# Mutating a nanobody against receptor-type tyrosine-protein phosphatase delta

The target was a fibronectin type-III domain of mouse receptor-type tyrosine-protein phosphatase delta.

Target sequence: VPGKPRLVINHTQMNTALIQWHPPVDTFGPLQGYRLKFGRKDMEPLTTLEFSEKEDHFTATDIHKGASYVFRLSARNKVGFGEEMVKEISVPEE

Starting nanobody, numbered sequentially like the target: EVQLVESGGGTVQPGGSLRLSCEVSGTGFRILDAGWDRQAPGKQRELVATIDEDGSTSYADSVKGRFAISRDKDKNTVYLEMNNLKPEDTAVYYCDVLWTYPGGWFEELSWGQGTQVTVSS

Co-folded model of the target and the binder:
Amino acid sequence: VPGKPRLVINHTQMNTALIQWHPPVDTFGPLQGYRLKFGRKDMEPLTTLEFSEKEDHFTATDIHKGASYVFRLSARNKVGFGEEMVKEISVPEE
Amino acid sequence: EVQLVESGGGTVQPGGSLRLSCEVSGTGFRILDAGWDRQAPGKQRELVATIDEDGSTSYADSVKGRFAISRDKDKNTVYLEMNNLKPEDTAVYYCDVLWTYPGGWFEELSWGQGTQVTVSS
């Protein structure tokens, strides 16, 4: 399975977050896609989205001020999904 | 904002060694992870080594066993030790750093202008 991808989370206007990623250095064969799980910290279930190997970003909307969010991203090859990169972000009140 | 300054590049013979340094400066920042990329003429930029916040390292197959990435949290400096260098290692090497401000909710990936490594007889 692939190693951890690199995950970059940035603020955009209108209470959105831009989530960008880069392939892991260790893919162990051609990548076939990515899986992002995200949502409010301590609130289940997380939203799960899957992306092709050619996609490298996603814009999350409805990001609430003062809330904390968790993002879990993994890459997939023919063997399966690899190790998750996990990040937590706390959104400022304003 | 942060500024990245790479050093340590140069010309060496095959089998030689170099140690690259990347000094990160600025105010009120924290480095989350770091890496080294390289780009040979006419080739795509290639990520060759990474080190994450807990110190875990990863390497491209082409450099495993020859390159070692490390960091000094007290000096905000990232290193790449390159041993047993080969002509195919010739490239401009770029340090990259993912960083944030304490209490911030966003992250930024920054990289320097690069340092040239040339391996030739």

Every structure and binding outcome described here was predicted by computation, not measured.

## The CDR2 edge and CDR3

Round 1 combined S58→A in CDR2 with L109→M in CDR3, and the pair scored above the starting nanobody. Position 58 only grazed target V25 and D26 with either side chain. L109 had made little contact with target R6, V8 and H22, whereas the longer, more flexible methionine packed against V8 and H22. That packing may have helped, but neither mutation was tested alone on the starting sequence. The double mutant became the working design.

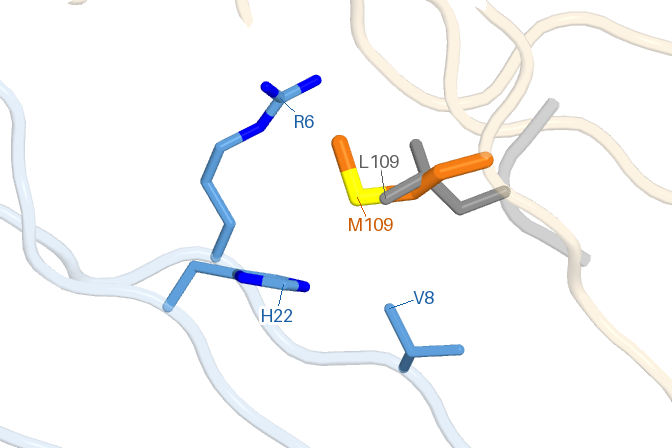
L109→M beside target R6, V8 and H22, with the old side chain gray, the new one orange and target residues blue. Throughout, dashed lines are the polar contacts of just the one model drawn; a bond that most other predictions lack is treated as absent in the text.

Round 2 paired G104→E with the reversal M109→L, both in CDR3, and scored about level with the working design. Neither residue at 104 held a steady target contact. Leucine at 109 kept target H22 but lost V8, which cautioned against crediting methionine for the earlier gain. Neither mutation was kept.

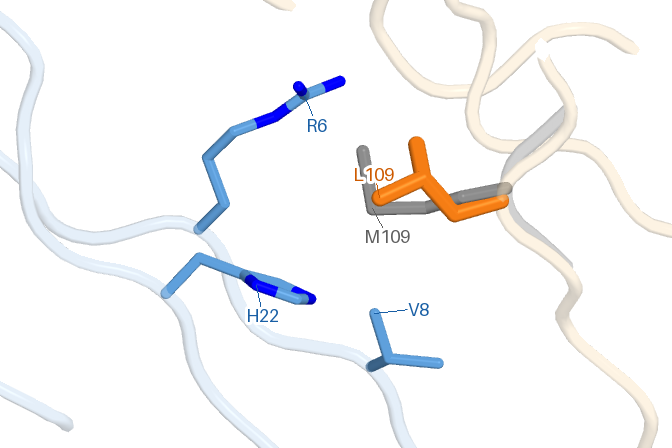
M109→L near target R6, V8 and H22.

In round 3, W105→T in CDR3 gave a poorer predicted binder. Tryptophan had packed on target H11 and P92; threonine retained only H11, while binder F106 picked up target N10. In this background, the new contact apparently did not make up for the lost one, and W105 stayed.

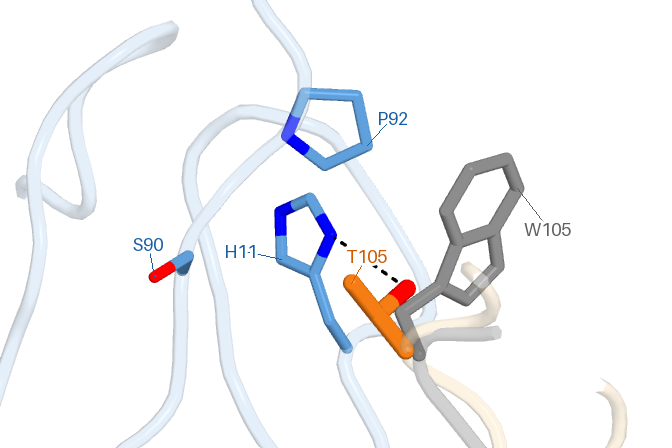
W105→T with target H11, S90 and P92.

Round 4 tried W105→E, which also scored below the working design. Glutamate kept the packing on target P92 but lost H11. A carboxylate with no salt-bridge partner may have suited this largely nonpolar patch poorly, and it was dropped.

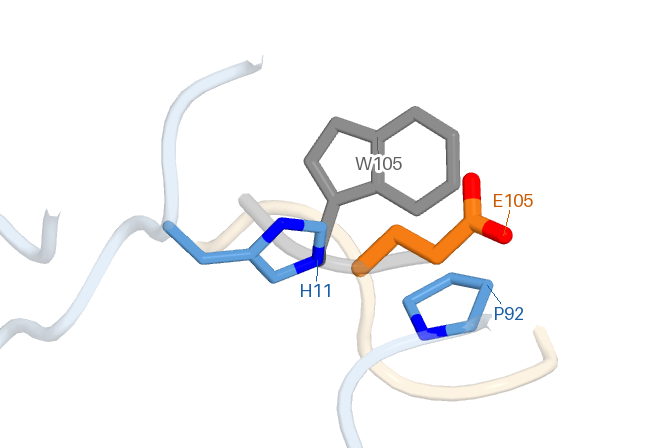
W105→E next to target H11 and P92.

## Around target R6, V8 and H22

L98→I in CDR3 produced a better predicted binder in round 5. Leucine had packed on target V8, and isoleucine touched both V8 and R6. Elsewhere, binder T50 gained packing on target R6, and binder F106 on target H11. Branching closer to the backbone may have seated the loop more snugly while keeping the position hydrophobic. I98 joined the working design.

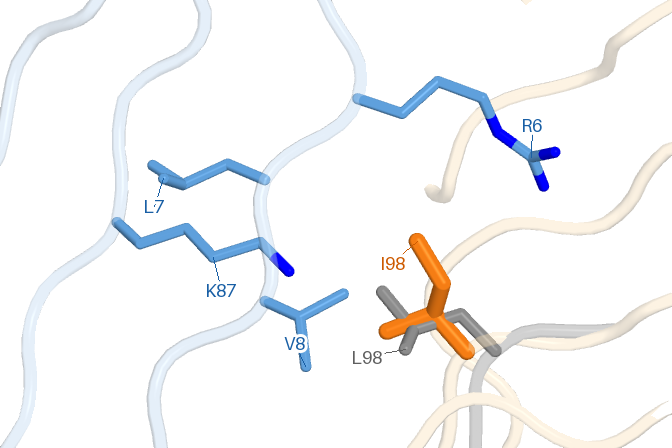
L98→I among target R6, L7, V8 and K87.

With D96→G in CDR3, round 6 scored far below the working design. Aspartate had formed a salt bridge with target R6, which glycine hardly reached. Losing that charge pair was the likely cause, although glycine could also have loosened the base of the loop. D96 was retained.

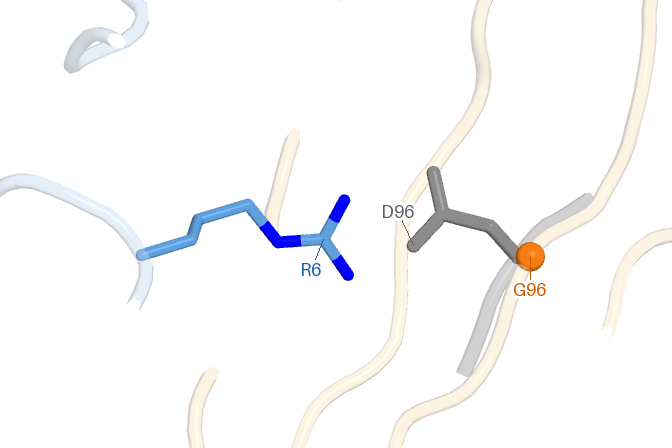
D96→G opposite target R6.

Round 7 introduced D33→F in CDR1 and M109→Y in CDR3, yielding a far poorer predicted binder. D33 had been only brushing target R6 and M85, while M109 packed on target H22. The mutant could not be placed reliably on the target. Either ring might have crowded the interface, or the lost negative charge might have mattered; the effects could not be separated, and both mutations were discarded.

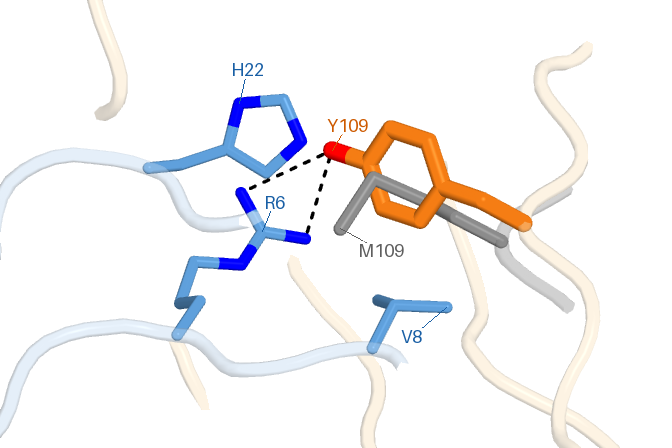
M109→Y near target R6, V8 and H22.

## The target's I9–H11 stretch and its loops

In round 8, F106→W in CDR3 left the score essentially unchanged. Both rings packed on target N10 and H11, so the larger indole appeared to find nothing extra to hold. F106 stayed.

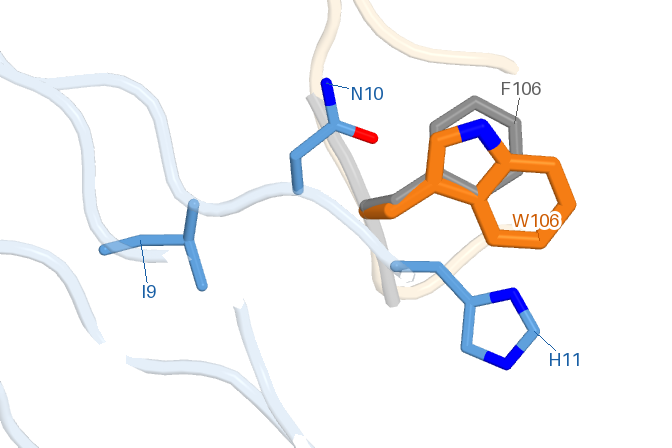
F106→W alongside target I9, N10 and H11.

Y59→F in CDR2 made little difference to predicted binding in round 9. With or without its hydroxyl, the ring merely skimmed target V25 and D26, suggesting a peripheral role. The mutation was not adopted.

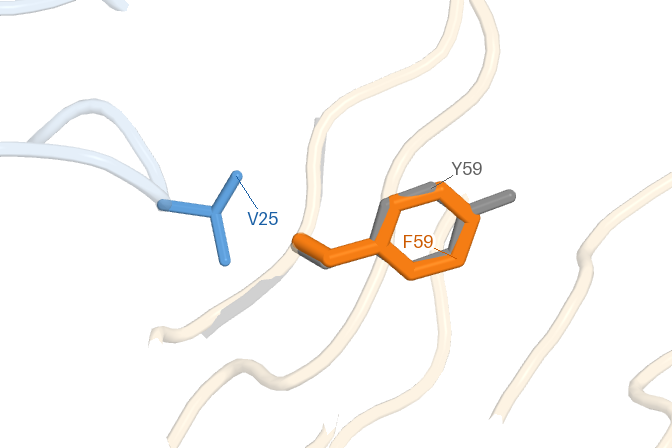
Y59→F near target V25.

Round 10 tested F106→Y, which scored on a par with the working design. Tyrosine preserved the packing on target N10 and H11, and its hydroxyl found no new partner. In this background the three aromatics seemed interchangeable, and phenylalanine remained.

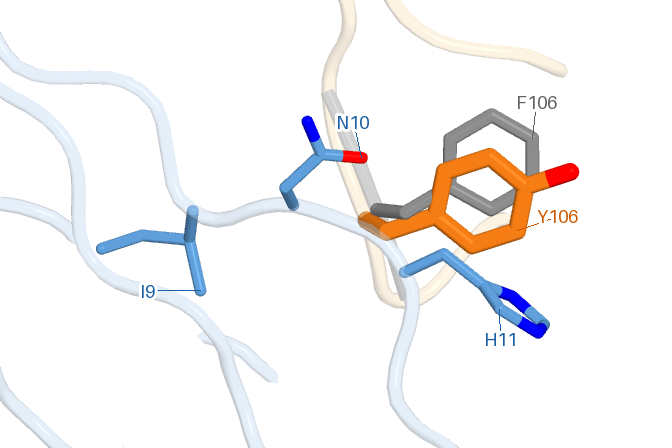
F106→Y alongside target I9, N10 and H11.

E107→K in CDR3, in round 11, scored far below the working design. Glutamate had hydrogen-bonded to the backbone of target I9, including a main-chain pairing, and made a backbone hydrogen bond to N10. It also packed on target I9 and K87 and formed a salt bridge with K87. With lysine, no dependable binding arrangement emerged. Putting a positive charge beside K87 probably turned attraction into repulsion and upset this network. E107 was kept.

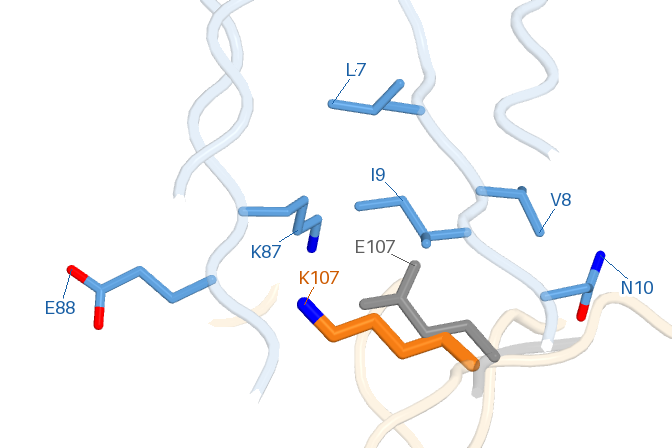
E107→K with target V8, I9, N10 and K87.

Round 12 made W105→F and obtained a comparable predicted binder. In the current working design, tryptophan packed on target H11, I89, V91 and P92. Phenylalanine covered the same residues plus A17, so a smaller ring evidently sufficed but offered no advantage. It was not carried forward.

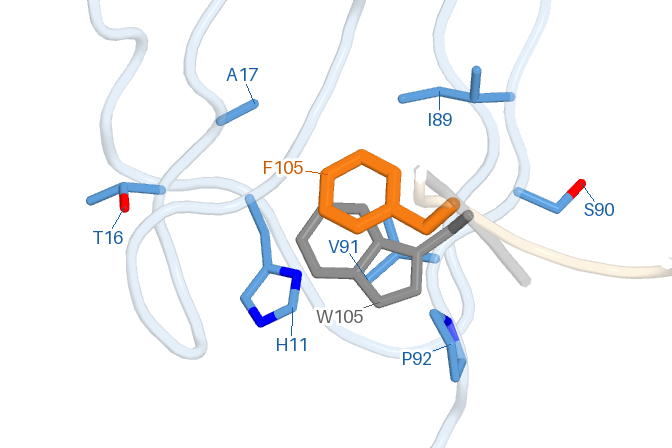
W105→F among target H11, A17, I89, V91 and P92.

## The binder face opposite R6

T50→Y in CDR2 scored about the same as the working design in round 13. Threonine and tyrosine each packed on target R6. Aromatic rings can stack favorably on arginine, but this one brought no evident benefit, and T50 remained.

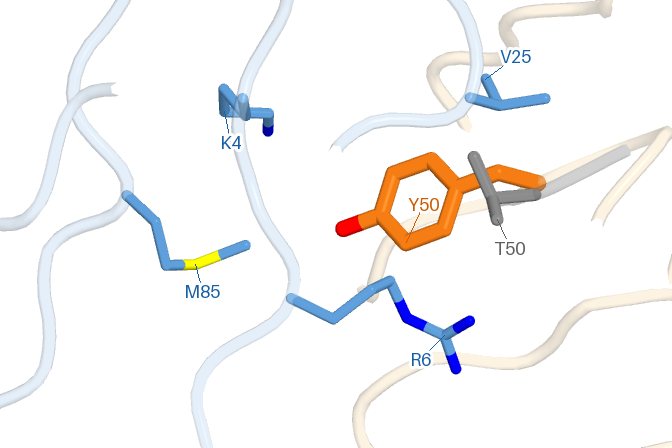
T50→Y with target K4, R6, V25 and M85.

Round 14 tried I98→D, a far poorer predicted binder. Isoleucine had packed on target R6 and V8, whereas the aspartate mutant had no trustworthy docked position. Although the arginine was close, burying a carboxylate against valine was probably too costly at a site that had accepted leucine and isoleucine. I98 stayed.

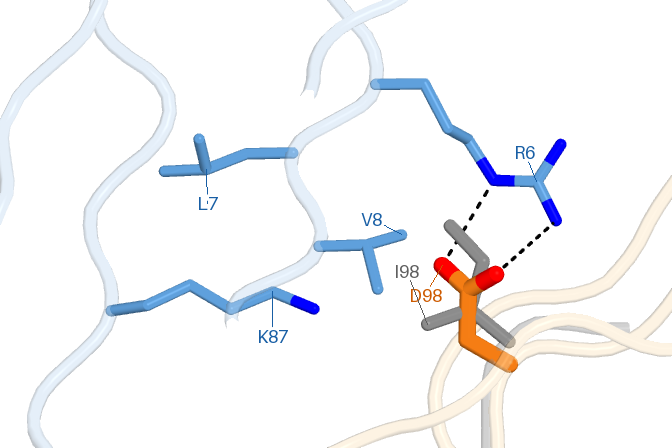
I98→D among target R6, L7, V8 and K87.

In round 15, G35→Q in CDR1 scored far below the working design. Glycine had scarcely met target R6, and glutamine packed against it. However, binder T50 lost its packing on R6, and binder F106 lost target H11. The added side chain may have taken up space needed for a close fit, so one new contact came at the expense of others. Glycine was retained.

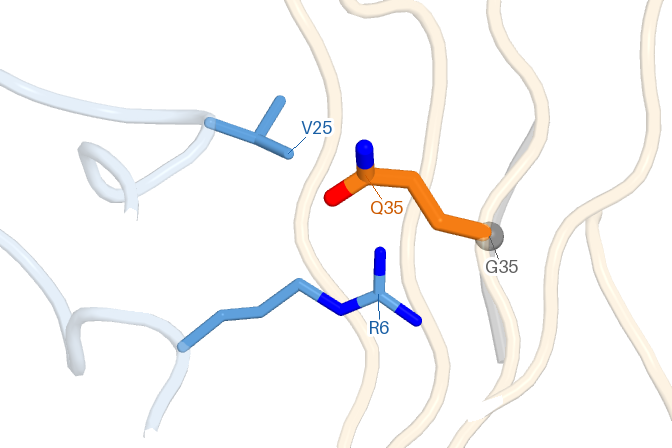
G35→Q near target R6 and V25.

## The CDR3 tip and CDR1

Round 16 returned to W105→T, which this time gave a better predicted binder. Threonine gave up tryptophan's packing on target H11, I89 and V91, kept P92, and hydrogen-bonded to the backbone of target S90. Binder D33 gained a salt bridge with target K87, framework L47 packed on target R6, and binder F106 reached target I9.

The only sequence difference from the round 3 mutant was I98. Isoleucine there may have positioned the loop so that a small hydroxyl-bearing residue could reach S90, though the contacts did not establish how. T105 entered the working design.

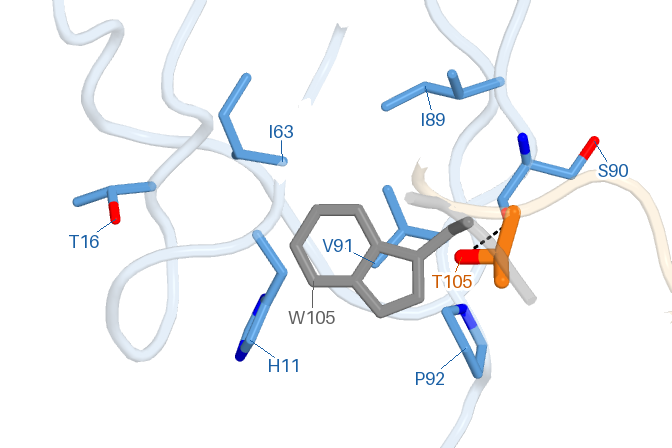
W105→T with target H11, I89, S90, V91 and P92.

Round 17 revisited F106→W, and it scored below the new working design. Phenylalanine now packed on target I9, N10, H11, A17 and I89; tryptophan kept these and added V91. Binder I98 gained packing on target R6, while binder L47 lost it. These contacts did not readily explain the decline, but the site may have become less tolerant of a larger ring once T105 was present. F106 was kept.

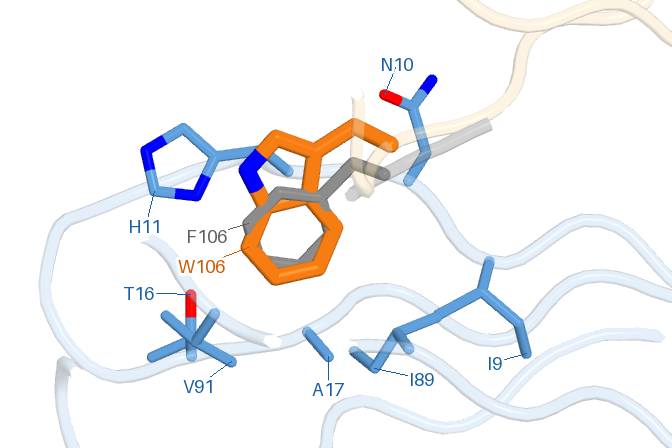
F106→W among target I9, N10, H11, A17, I89 and V91.

A34→L in CDR1 gave a far poorer predicted binder in round 18. Neither side chain made much contact with target R6. Yet binder D33 switched its salt bridge from target K87 to R6, binder I98 gained packing on R6, and binder F106 lost target A17. The effect was probably indirect, with the bulkier leucine disturbing the nanobody's own packing. Alanine remained.

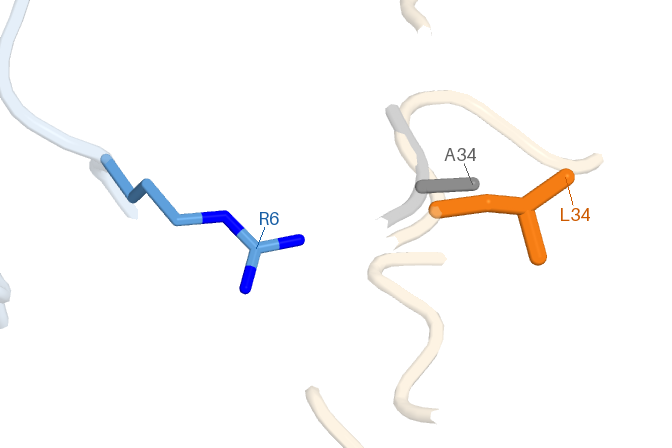
A34→L near target R6.

## The resulting interface

The best design overall came from round 16 and carried S58→A, L98→I, W105→T and L109→M. It scored far above the starting nanobody, with a confidently predicted interface.

Final sequence: EVQLVESGGGTVQPGGSLRLSCEVSGTGFRILDAGWDRQAPGKQRELVATIDEDGSTAYADSVKGRFAISRDKDKNTVYLEMNNLKPEDTAVYYCDVIWTYPGGTFEEMSWGQGTQVTVSS

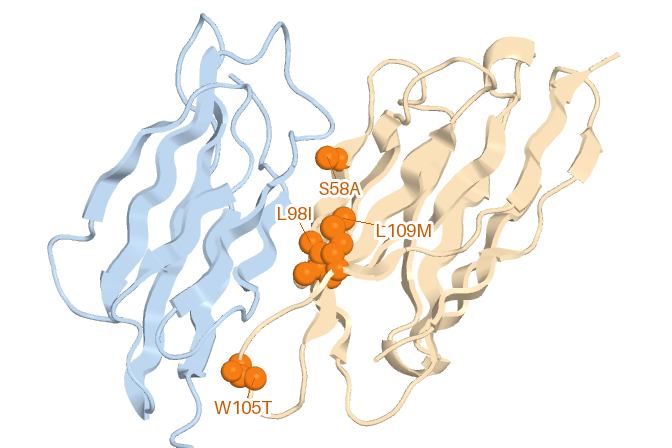
The whole final complex, with the target pale blue, the binder pale orange and side chains that differ from the start as orange spheres.

The predictions favored acidic side chains facing the target's basic residues. Binder D96 paired with target R6, and binder E107 paired with target K87 while hydrogen-bonding to the I9 backbone. Binder D33 and D52 added salt bridges to target K87 and K4, respectively, though neither was tested alone.

Around these charges, the models favored moderately sized hydrophobic residues: isoleucine at binder 98 against target V8, and phenylalanine at 106 across target I9–H11, A17 and I89. Methionine at 109 covered target V8 and H22, without a demonstrated advantage over leucine. Binder L47 and T50 packed on target R6. With I98 present, threonine was preferred at 105, where it joined binder G104 in hydrogen-bonding to the target's S90 backbone.

The predictions argued against removing the charge at binder 96, reversing it at 107, placing acids at 98 or 105, enlarging G35 or A34, and combining F33 with Y109. Preferences at 105 and 106 depended on the rest of CDR3, so mutations there merited retesting whenever the loop changed.